Designing a minibinder against a Kitasatospora DUF1508 protein

A lone tyrosine sits in a loop of an arginine-rich site on our target, a DUF1508 domain-containing protein from Kitasatospora. All structures and binding outcomes here come from computation, and none has been measured.

Target sequence: MRGEGLFTERAANGRFQWQLKAMNGRVVAVSASVYDSAGDAERAFAELVALGPALVARITHVRGGPGWTWVVPGARGNPLVKSSRAYERYATCQNAFRRFMALLARMAEAAPLPGGAPGAGR

Starting binder sequence: MEETEAERRLRRILRDEFEDFADSLGFELDEGQQAELDRELRRVFDEHLEEALRRFRRASPEERERVTEEALADAERALARIARRFRRRYLQ

Folding the sequences together gives this model.
Amino acid sequence: MRGEGLFTERAANGRFQWQLKAMNGRVVAVSASVYDSAGDAERAFAELVALGPALVARITHVRGGPGWTWVVPGARGNPLVKSSRAYERYATCQNAFRRFMALLARMAEAAPLPGGAPGAGR
Amino acid sequence: MEETEAERRLRRILRDEFEDFADSLGFELDEGQQAELDRELRRVFDEHLEEALRRFRRASPEERERVTEEALADAERALARIARRFRRRYLQ
């Protein structure tokens, strides 16, 4: 299946990250943390889907860079999710986060996405 | 003729808007329909960018933010029309 969905992949240090793709196949958000397994990455994403409309982003200016990014902080302050790109304008970055949340809402409505894992019941 | 840094920023602002629109479509298109959308997006982007740059170059520095906002508003209206047309033609 192409288009919208979650993808997990091995990062450079041998740990795992997830990427969220839109219908057009482009990556719109990435995990800001790394995980010990693909299953851990999938569970972290499932928690975001469950939080849905309760998610809040911090929009930050990239110093010396191309503008603004959005980041969802975790309970300990570490980043959980970040935008896949920077945006020239703050307002565009705000809209991008809202559209990310709309994407999560669609995924939550379409079906539970436990990744077909036998361990997803935890 | 080379663009100034301010003009390159305007180009990036408009490109961000068009890319975000493409990412935000909530319905799937087949390969031919996607190609049609891509062609329409490119055409509309080029038209709007050309007009925006023309107005930007004539504007005083004080007017440039307003010109940028107007260009974005125009683009949003055009993109909304594209979304309605494609939804009407292809959404089942």
């Amino acid at each position: 299946m192409r288009g919208e969905g979650l993808f997990t992949e091995r990062a450079a240090n041998g740990r795992f990250q997830w990427q969220l793709k839109a219908m057009n196949g482009r990556v719109v958000a990435v995990s800001a943390s790394v995980y010990d397994s693909a299953g851990d990455a999938e569970r972290a994403f499932a928690e975001l889907v469950a939080l849905g409309p309760a998610l809040v982003a911090r929009i930050t200016h990239v110093r010396g860079g191309p503008g603004w990014t959005w980041v969802v902080p975790g309970a300990r302050g570490n980043p959980l999710v970040k935008s896949s790109r920077a945006y020239e304008r703050y307002a565009t970055c705000q809209n991008a986060f809202r559209r990310f949340m709309a994407l999560l809402a669609r995924m939550a409505e379409a079906a539970p996405l436990p990744g077909g894992a036998p361990g997803a019941g935890r | 003729m080379e663009e100034t840094e301010a003009e390159r920023r305007l180009r990036r602002i408009l490109r961000d808007e068009f890319e975000d629109f493409a990412d935000s479509l909530g319905f799937e298109l087949d390969e031919g329909q996607q190609a049609e959308l891509d062609r329409e997006l490119r055409r509309v982007f080029d038209e709007h960018l050309e007009e925006a740059l023309r107005r930007f170059r004539r504007a005083s520095p004080e007017e440039r933010e307003r010109v940028t906002e107007e260009a974005l508003a125009d683009a949003e209206r055009a993109l909304a029309r594209i979304a309605r047309r494609f939804r009407r033609r292809y959404l089942q």

The binder is a helical protein of 92 residues. On its first helix, D16 rests against that tyrosine, target Y87. Binder R9 and R12 form salt bridges with target E88, while binder E19, D20 and D23 face the target arginines R26, R85 and R99. From the third helix, binder E65, E69 and L72 meet target R89. Each candidate edits the running best, initially this design, and is compared with it.

Q: Consider E19W+D20Y+L72E. Does it raise, lower, or preserve predicted binding?

A: It lowers it sharply. Bulky aromatics replace the acids paired with target R26 and R99, and a charged side chain replaces the leucine against target R89. No reliable pose emerges, so the damage cannot be traced to one edit.

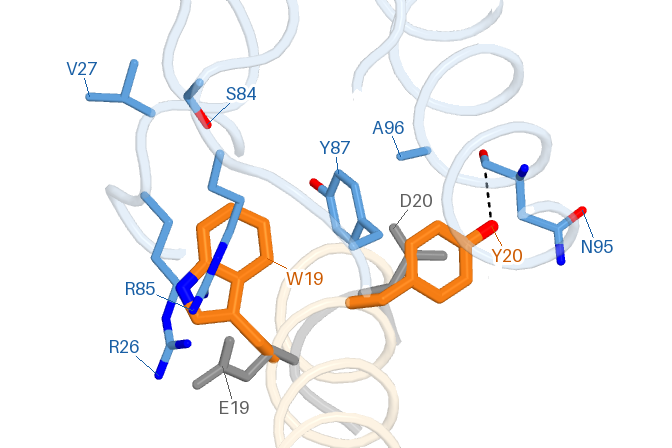
Binder edits D20Y and E19W near target R26, R85 and Y87, with old side chains gray, new ones orange and target residues blue. Each close-up shows one of several predicted models, with close polar atoms joined by dashes; some don't hold up in repeat predictions, and the text doesn't count them.

Q: Does R12L+E69N+L72F leave modelled binding intact?

A: No, it impairs it severely. The edits remove charges that paired with target E88 and R89 and enlarge the side chain touching R89. This may loosen the hold on that loop, though the new placement is uncertain.

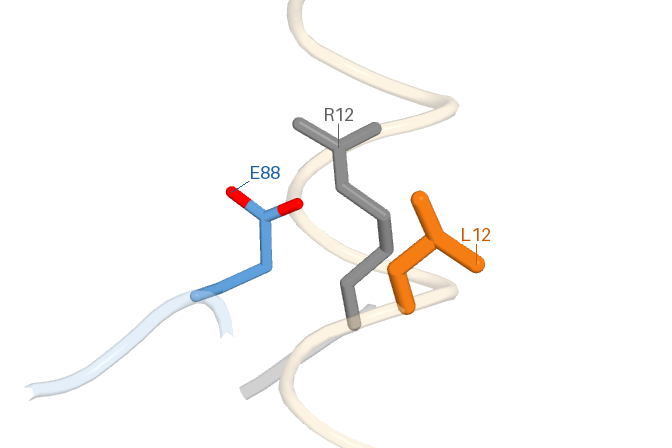
Binder edit R12L beside target E88.

Q: Does R9M+E19D+A22S help or hurt?

A: It hurts badly in the prediction. Methionine cannot keep binder R9's salt bridge to target E88, and aspartate shortens the acid facing target R26. Serine adds a hydroxyl where the binder's backbone bonded to target N24. Without a dependable pose, their effects remain unresolved.

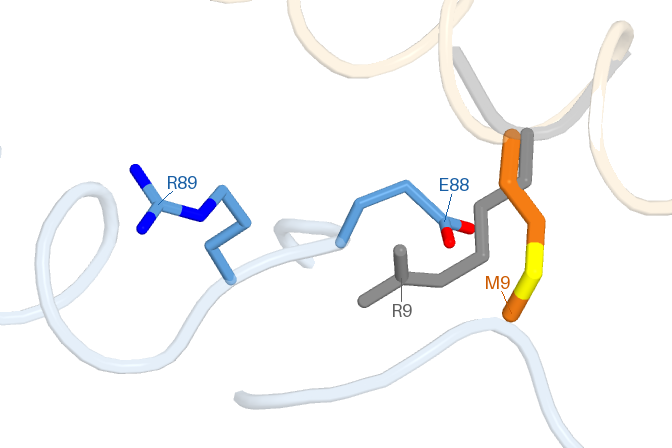
Binder edit R9M near target E88 and R89, with the variant laid onto the earlier design's pose.

Q: Is E19D+A22G a gain-of-affinity pair?

A: No, it reduces predicted affinity, and the binder's position becomes unclear. The shorter acid may reach target R26 less easily, while glycine, a poor helix former, may loosen the first helix near target N24.

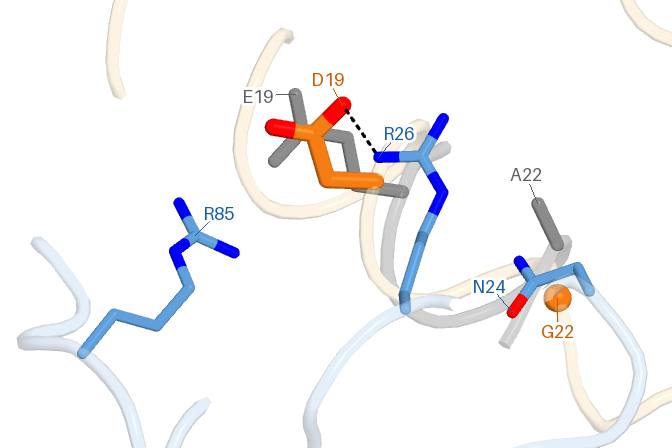
Binder edits E19D and A22G with target N24, R26 and R85.

Q: Gain, loss or no change from R12Y+D20S?

A: A large predicted loss. Neutral polar residues replace the salt-bridge partners of target E88 and R99. They apparently offer too little in return, but there is no trustworthy complex to inspect.

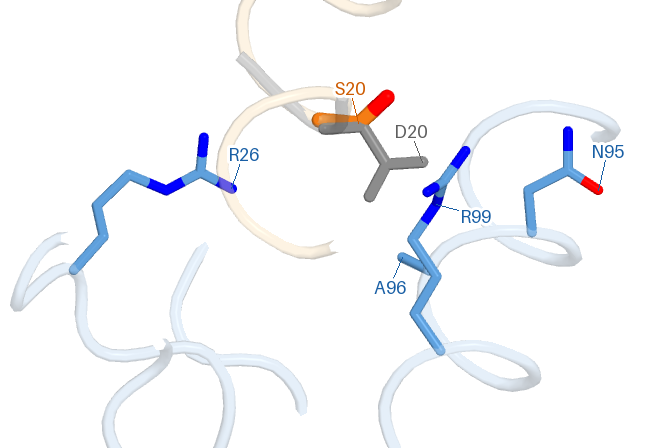
Binder edit D20S with target R26, N95, A96 and R99.

Q: Consider D20V+Q34N+D38N. Does it raise, lower, or preserve predicted binding?

A: It raises it greatly, and this becomes the running best. Binder D20 formed a salt bridge with target R99, whereas V20 nestles against target Y87, A96 and R99. A ring, a methyl group and an arginine's hydrocarbon stem plausibly suit a compact nonpolar partner, which neither tyrosine nor serine provided.

Nearby, binder D16 gains a salt bridge to target R85, binder E17 a hydrogen bond to target T92, and binder D23 contact with target A22. On the binder's second helix, N34 only grazes target M23 and N38 makes no lasting contact. Valine is therefore the likeliest contributor, although it is not tested alone.

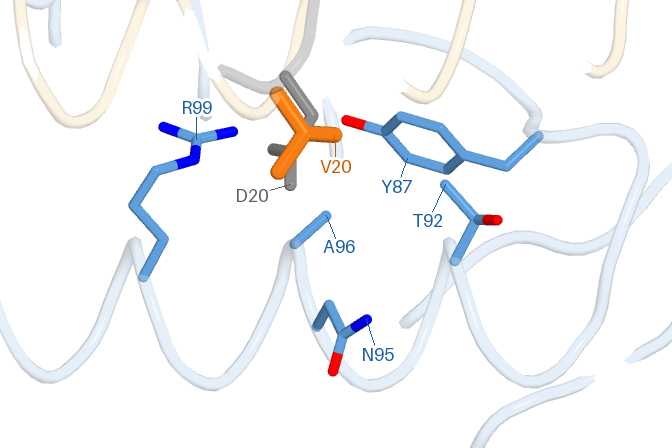
Binder edit D20V among target Y87, T92, A96 and R99.

Q: Does S24A+L29Y leave modelled binding intact?

A: Yes, and it improves it, so both edits are carried forward. Binder A24 lies against target R99 as serine did, and loop residue Y29 brushes target M23 as leucine did. Binder F27 loses contact with target E4. These contacts do not explain the gain, though alanine may steady the first helix.

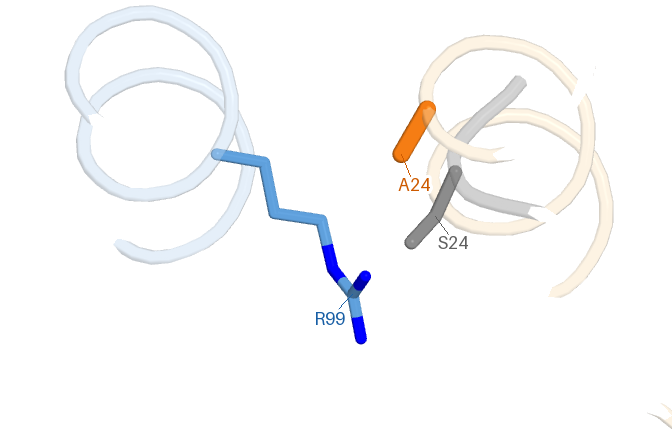
Binder edit S24A beside target R99.

Q: Does E19D+E31V help or hurt?

A: It hurts predicted binding. Binder D19 keeps the salt bridges to target R26 and R85 and adds a backbone hydrogen bond to R26, while binder position 31 loses its faint touch on target M23. Elsewhere, binder F27 leaves target L20 and gains a backbone hydrogen bond to target R106, which loses its salt bridge with binder E28. A small shift of the helix may be the cost.

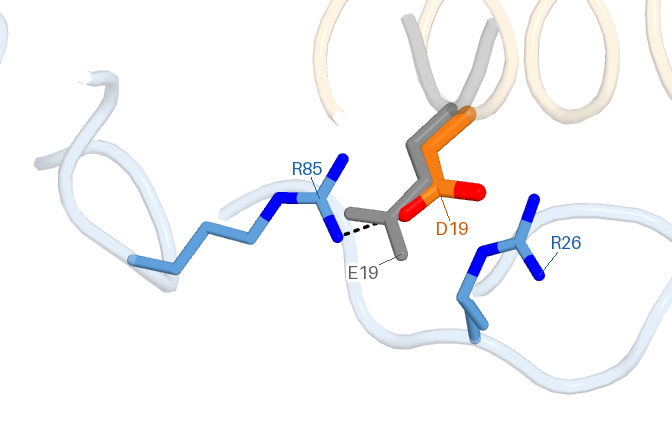
Binder edit E19D with target R26 and R85.

Q: Is I13T+F21V a gain-of-affinity pair?

A: No, predicted affinity is about the same, and the running best stays. Binder I13 touched target E88 and R89, and threonine keeps only R89. Binder V21 scarcely reaches target R99, where phenylalanine rested. The lost packing seems to matter little.

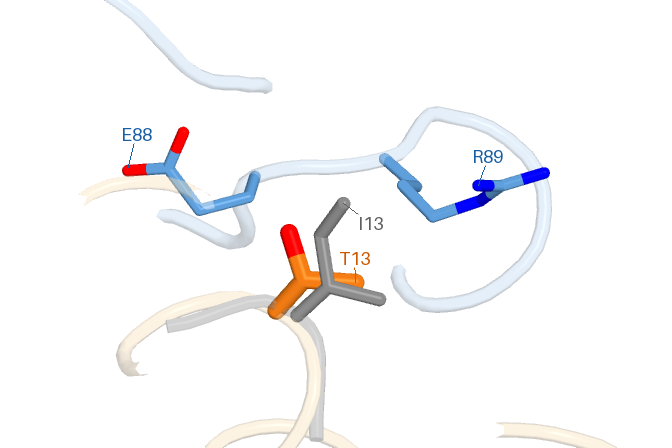
Binder edit I13T with target E88 and R89.

Q: Gain, loss or no change from E19D+F27A+T68V?

A: A large computed loss. In the running best, binder F27, near the end of the first helix, lies against target L20, K21, A22, V28 and L103. Alanine loses touch with this largely nonpolar patch. Binder D19 keeps its salt bridges, and position 68 has no stable contact before or after. The missing ring is thus the main suspect, and closer packing of binder N34 on target M23 does not compensate.

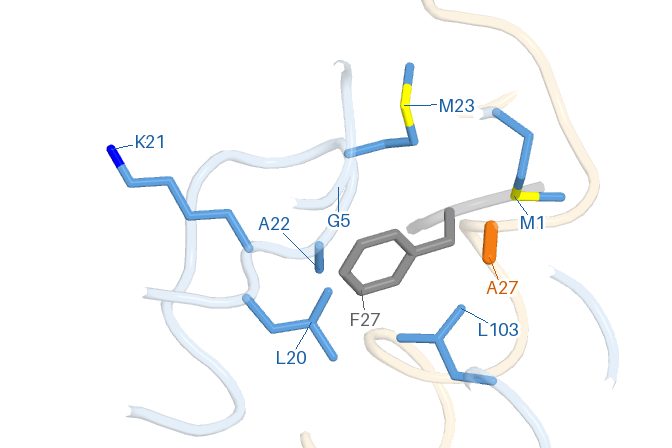
Binder edit F27A with target L20, K21, A22 and L103.

Q: Consider R12L+E65L. Does it raise, lower, or preserve predicted binding?

A: It roughly preserves it, and the edits are not kept. Binder L12 trades a salt bridge with target E88 for packing against it. Target R89 loses its bridges to binder positions 65 and 69, binder V20 slips off target R99, and binder N34 settles against target M23. These salt bridges appear dispensable here, even though R12L was part of a heavy loss from the starting design.

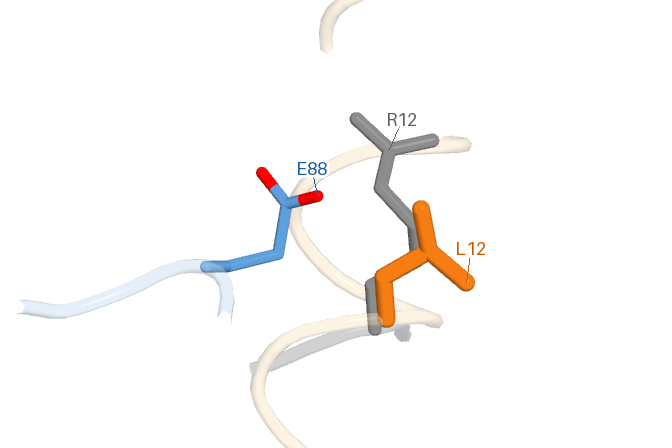
Binder edit R12L next to target E88.

Q: Does F27A+G32P leave modelled binding intact?

A: No, it impairs it severely. Where the ring covered the nonpolar patch, binder A27 only skims target L103 and R106. Binder position 32 makes no sustained contact either way, but proline could disturb the second helix, so both edits may contribute.

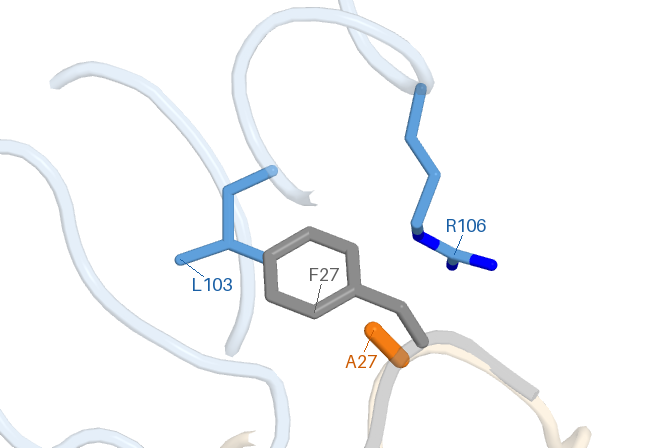
Binder edit F27A near target L103 and R106, with the old binder laid onto the new pose.

Q: Does F27L+E28L help or hurt?

A: It hurts in the prediction. Binder L27 fails to hold the patch that phenylalanine occupied, and binder L28 exchanges a salt bridge to target R106 for a glancing touch on target M23. Being nonpolar may not suffice at position 27, although the lost charge confounds the comparison.

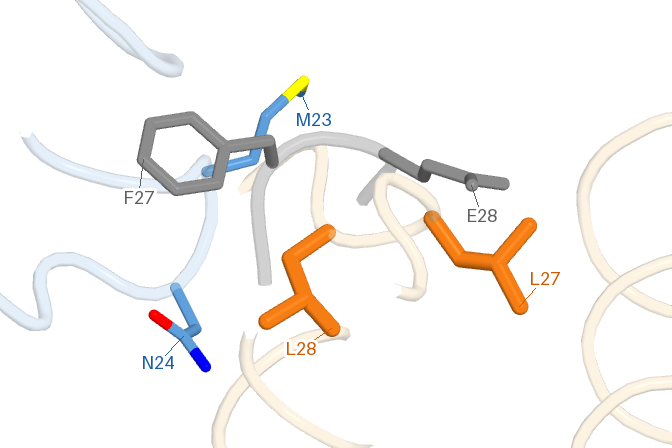
Binder edits F27L and E28L near target M23 and N24, with the old binder laid onto the new pose.

Q: Is D16R+G26W a gain-of-affinity pair?

A: No, it greatly reduces predicted affinity. Binder D16 lay against target Y87 and hydrogen-bonded to the backbone of target E88. An arginine side chain cannot accept such a bond and brings positive charge to an already positive site. Tryptophan may also crowd target A22 and M23, which glycine only brushed. Both explanations are tentative because no convincing pose is found.

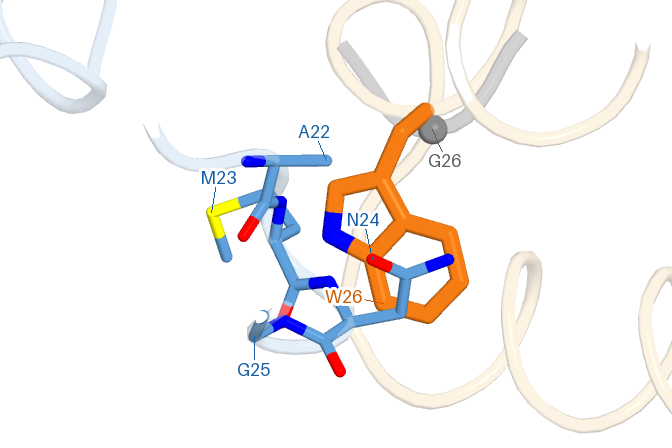
Binder edit G26W near target A22, M23, N24 and G25, with the variant laid onto the earlier design's pose.

Q: Gain, loss or no change from N34R+E65L?

A: A predicted loss. Binder N34 lightly touched target M23 and N24, while arginine presses against target M1 and M23. Meanwhile, binder F27 lifts off target L20, K21 and A22, and binder position 65 loses its bridge to target R89. Since E65L was tolerated alongside R12L, the long arginine may be unseating the ring.

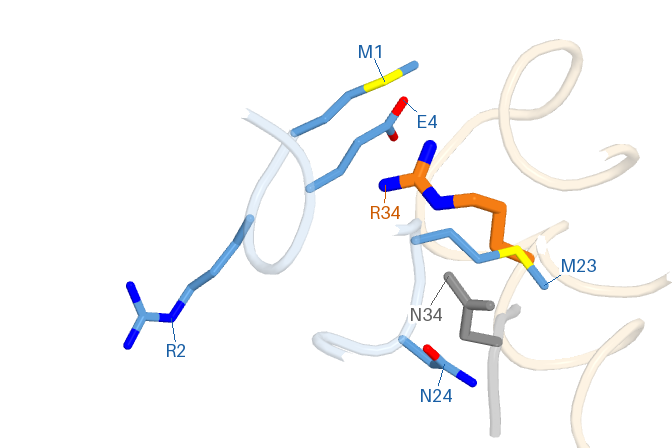
Binder edit N34R with target M1, M23 and N24.

Q: Consider A22S+F27I+E28D. Does it raise, lower, or preserve predicted binding?

A: It lowers it. Binder S22 turns a faint contact with target N24 into a hydrogen bond. However, binder I27 meets target R106 instead of the nonpolar patch, and the shorter binder D28 loses the salt bridge to R106, merely grazing target R2 and M23. The new bond seems too little to offset these losses.

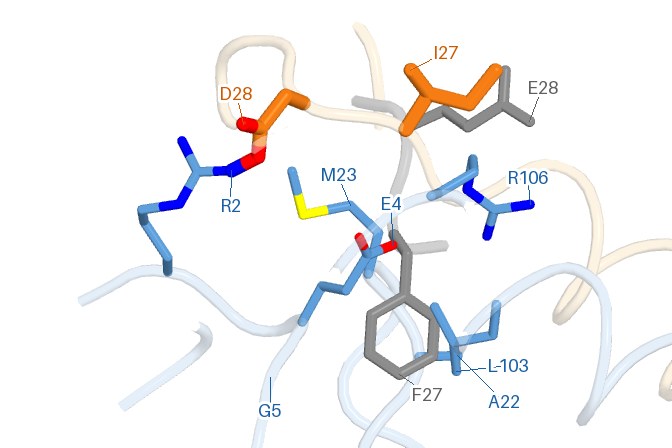
Binder edits F27I and E28D with target R2, M23, L103 and R106.

The best design overall carries D20V+S24A+L29Y+Q34N+D38N. It is predicted to bind far better than the start, and its interface is modelled with confidence.

Final binder sequence: MEETEAERRLRRILRDEFEVFADALGFEYDEGQNAELNRELRRVFDEHLEEALRRFRRASPEERERVTEEALADAERALARIARRFRRRYLQ

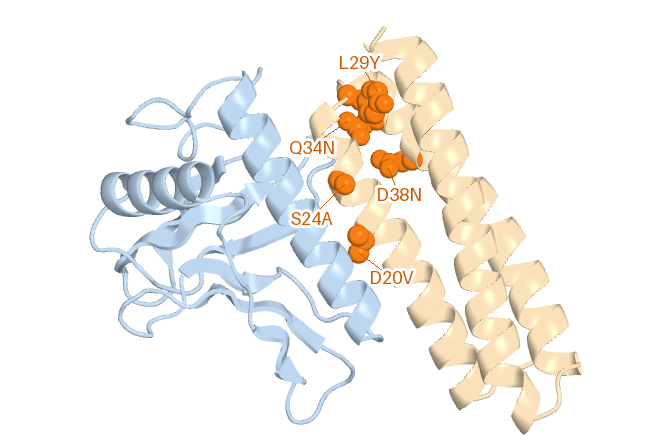
The whole final complex, with the target pale blue, the binder pale orange and side chains that differ from the start as orange spheres.

For this target, the predictions favor a first helix that combines nonpolar packing with well-placed acids. At binder position 20 they favor a compact nonpolar residue, valine, against target Y87, A96 and R99. At position 27 they favor phenylalanine on the patch around target L20, V28 and L103. Candidates with alanine, leucine or isoleucine there all fare worse, though each carries other edits. Alanine at position 24, kept together with tyrosine at 29, also appears suitable.

Around this core, the favored design has binder D16 at the backbone of target E88, binder E17 at target T92, binder E19 and D23 at target R26 and R85, and binder E28 at target R106. Binder positions 12, 13, 21 and 65 look more forgiving once the core is in place. With the caution that edits always come in groups, the predictions argue against shortening E19, giving up the salt bridge from E28, combining a positive charge at 16 with bulk at 26, or adding contacts that pull the F27 ring from its patch.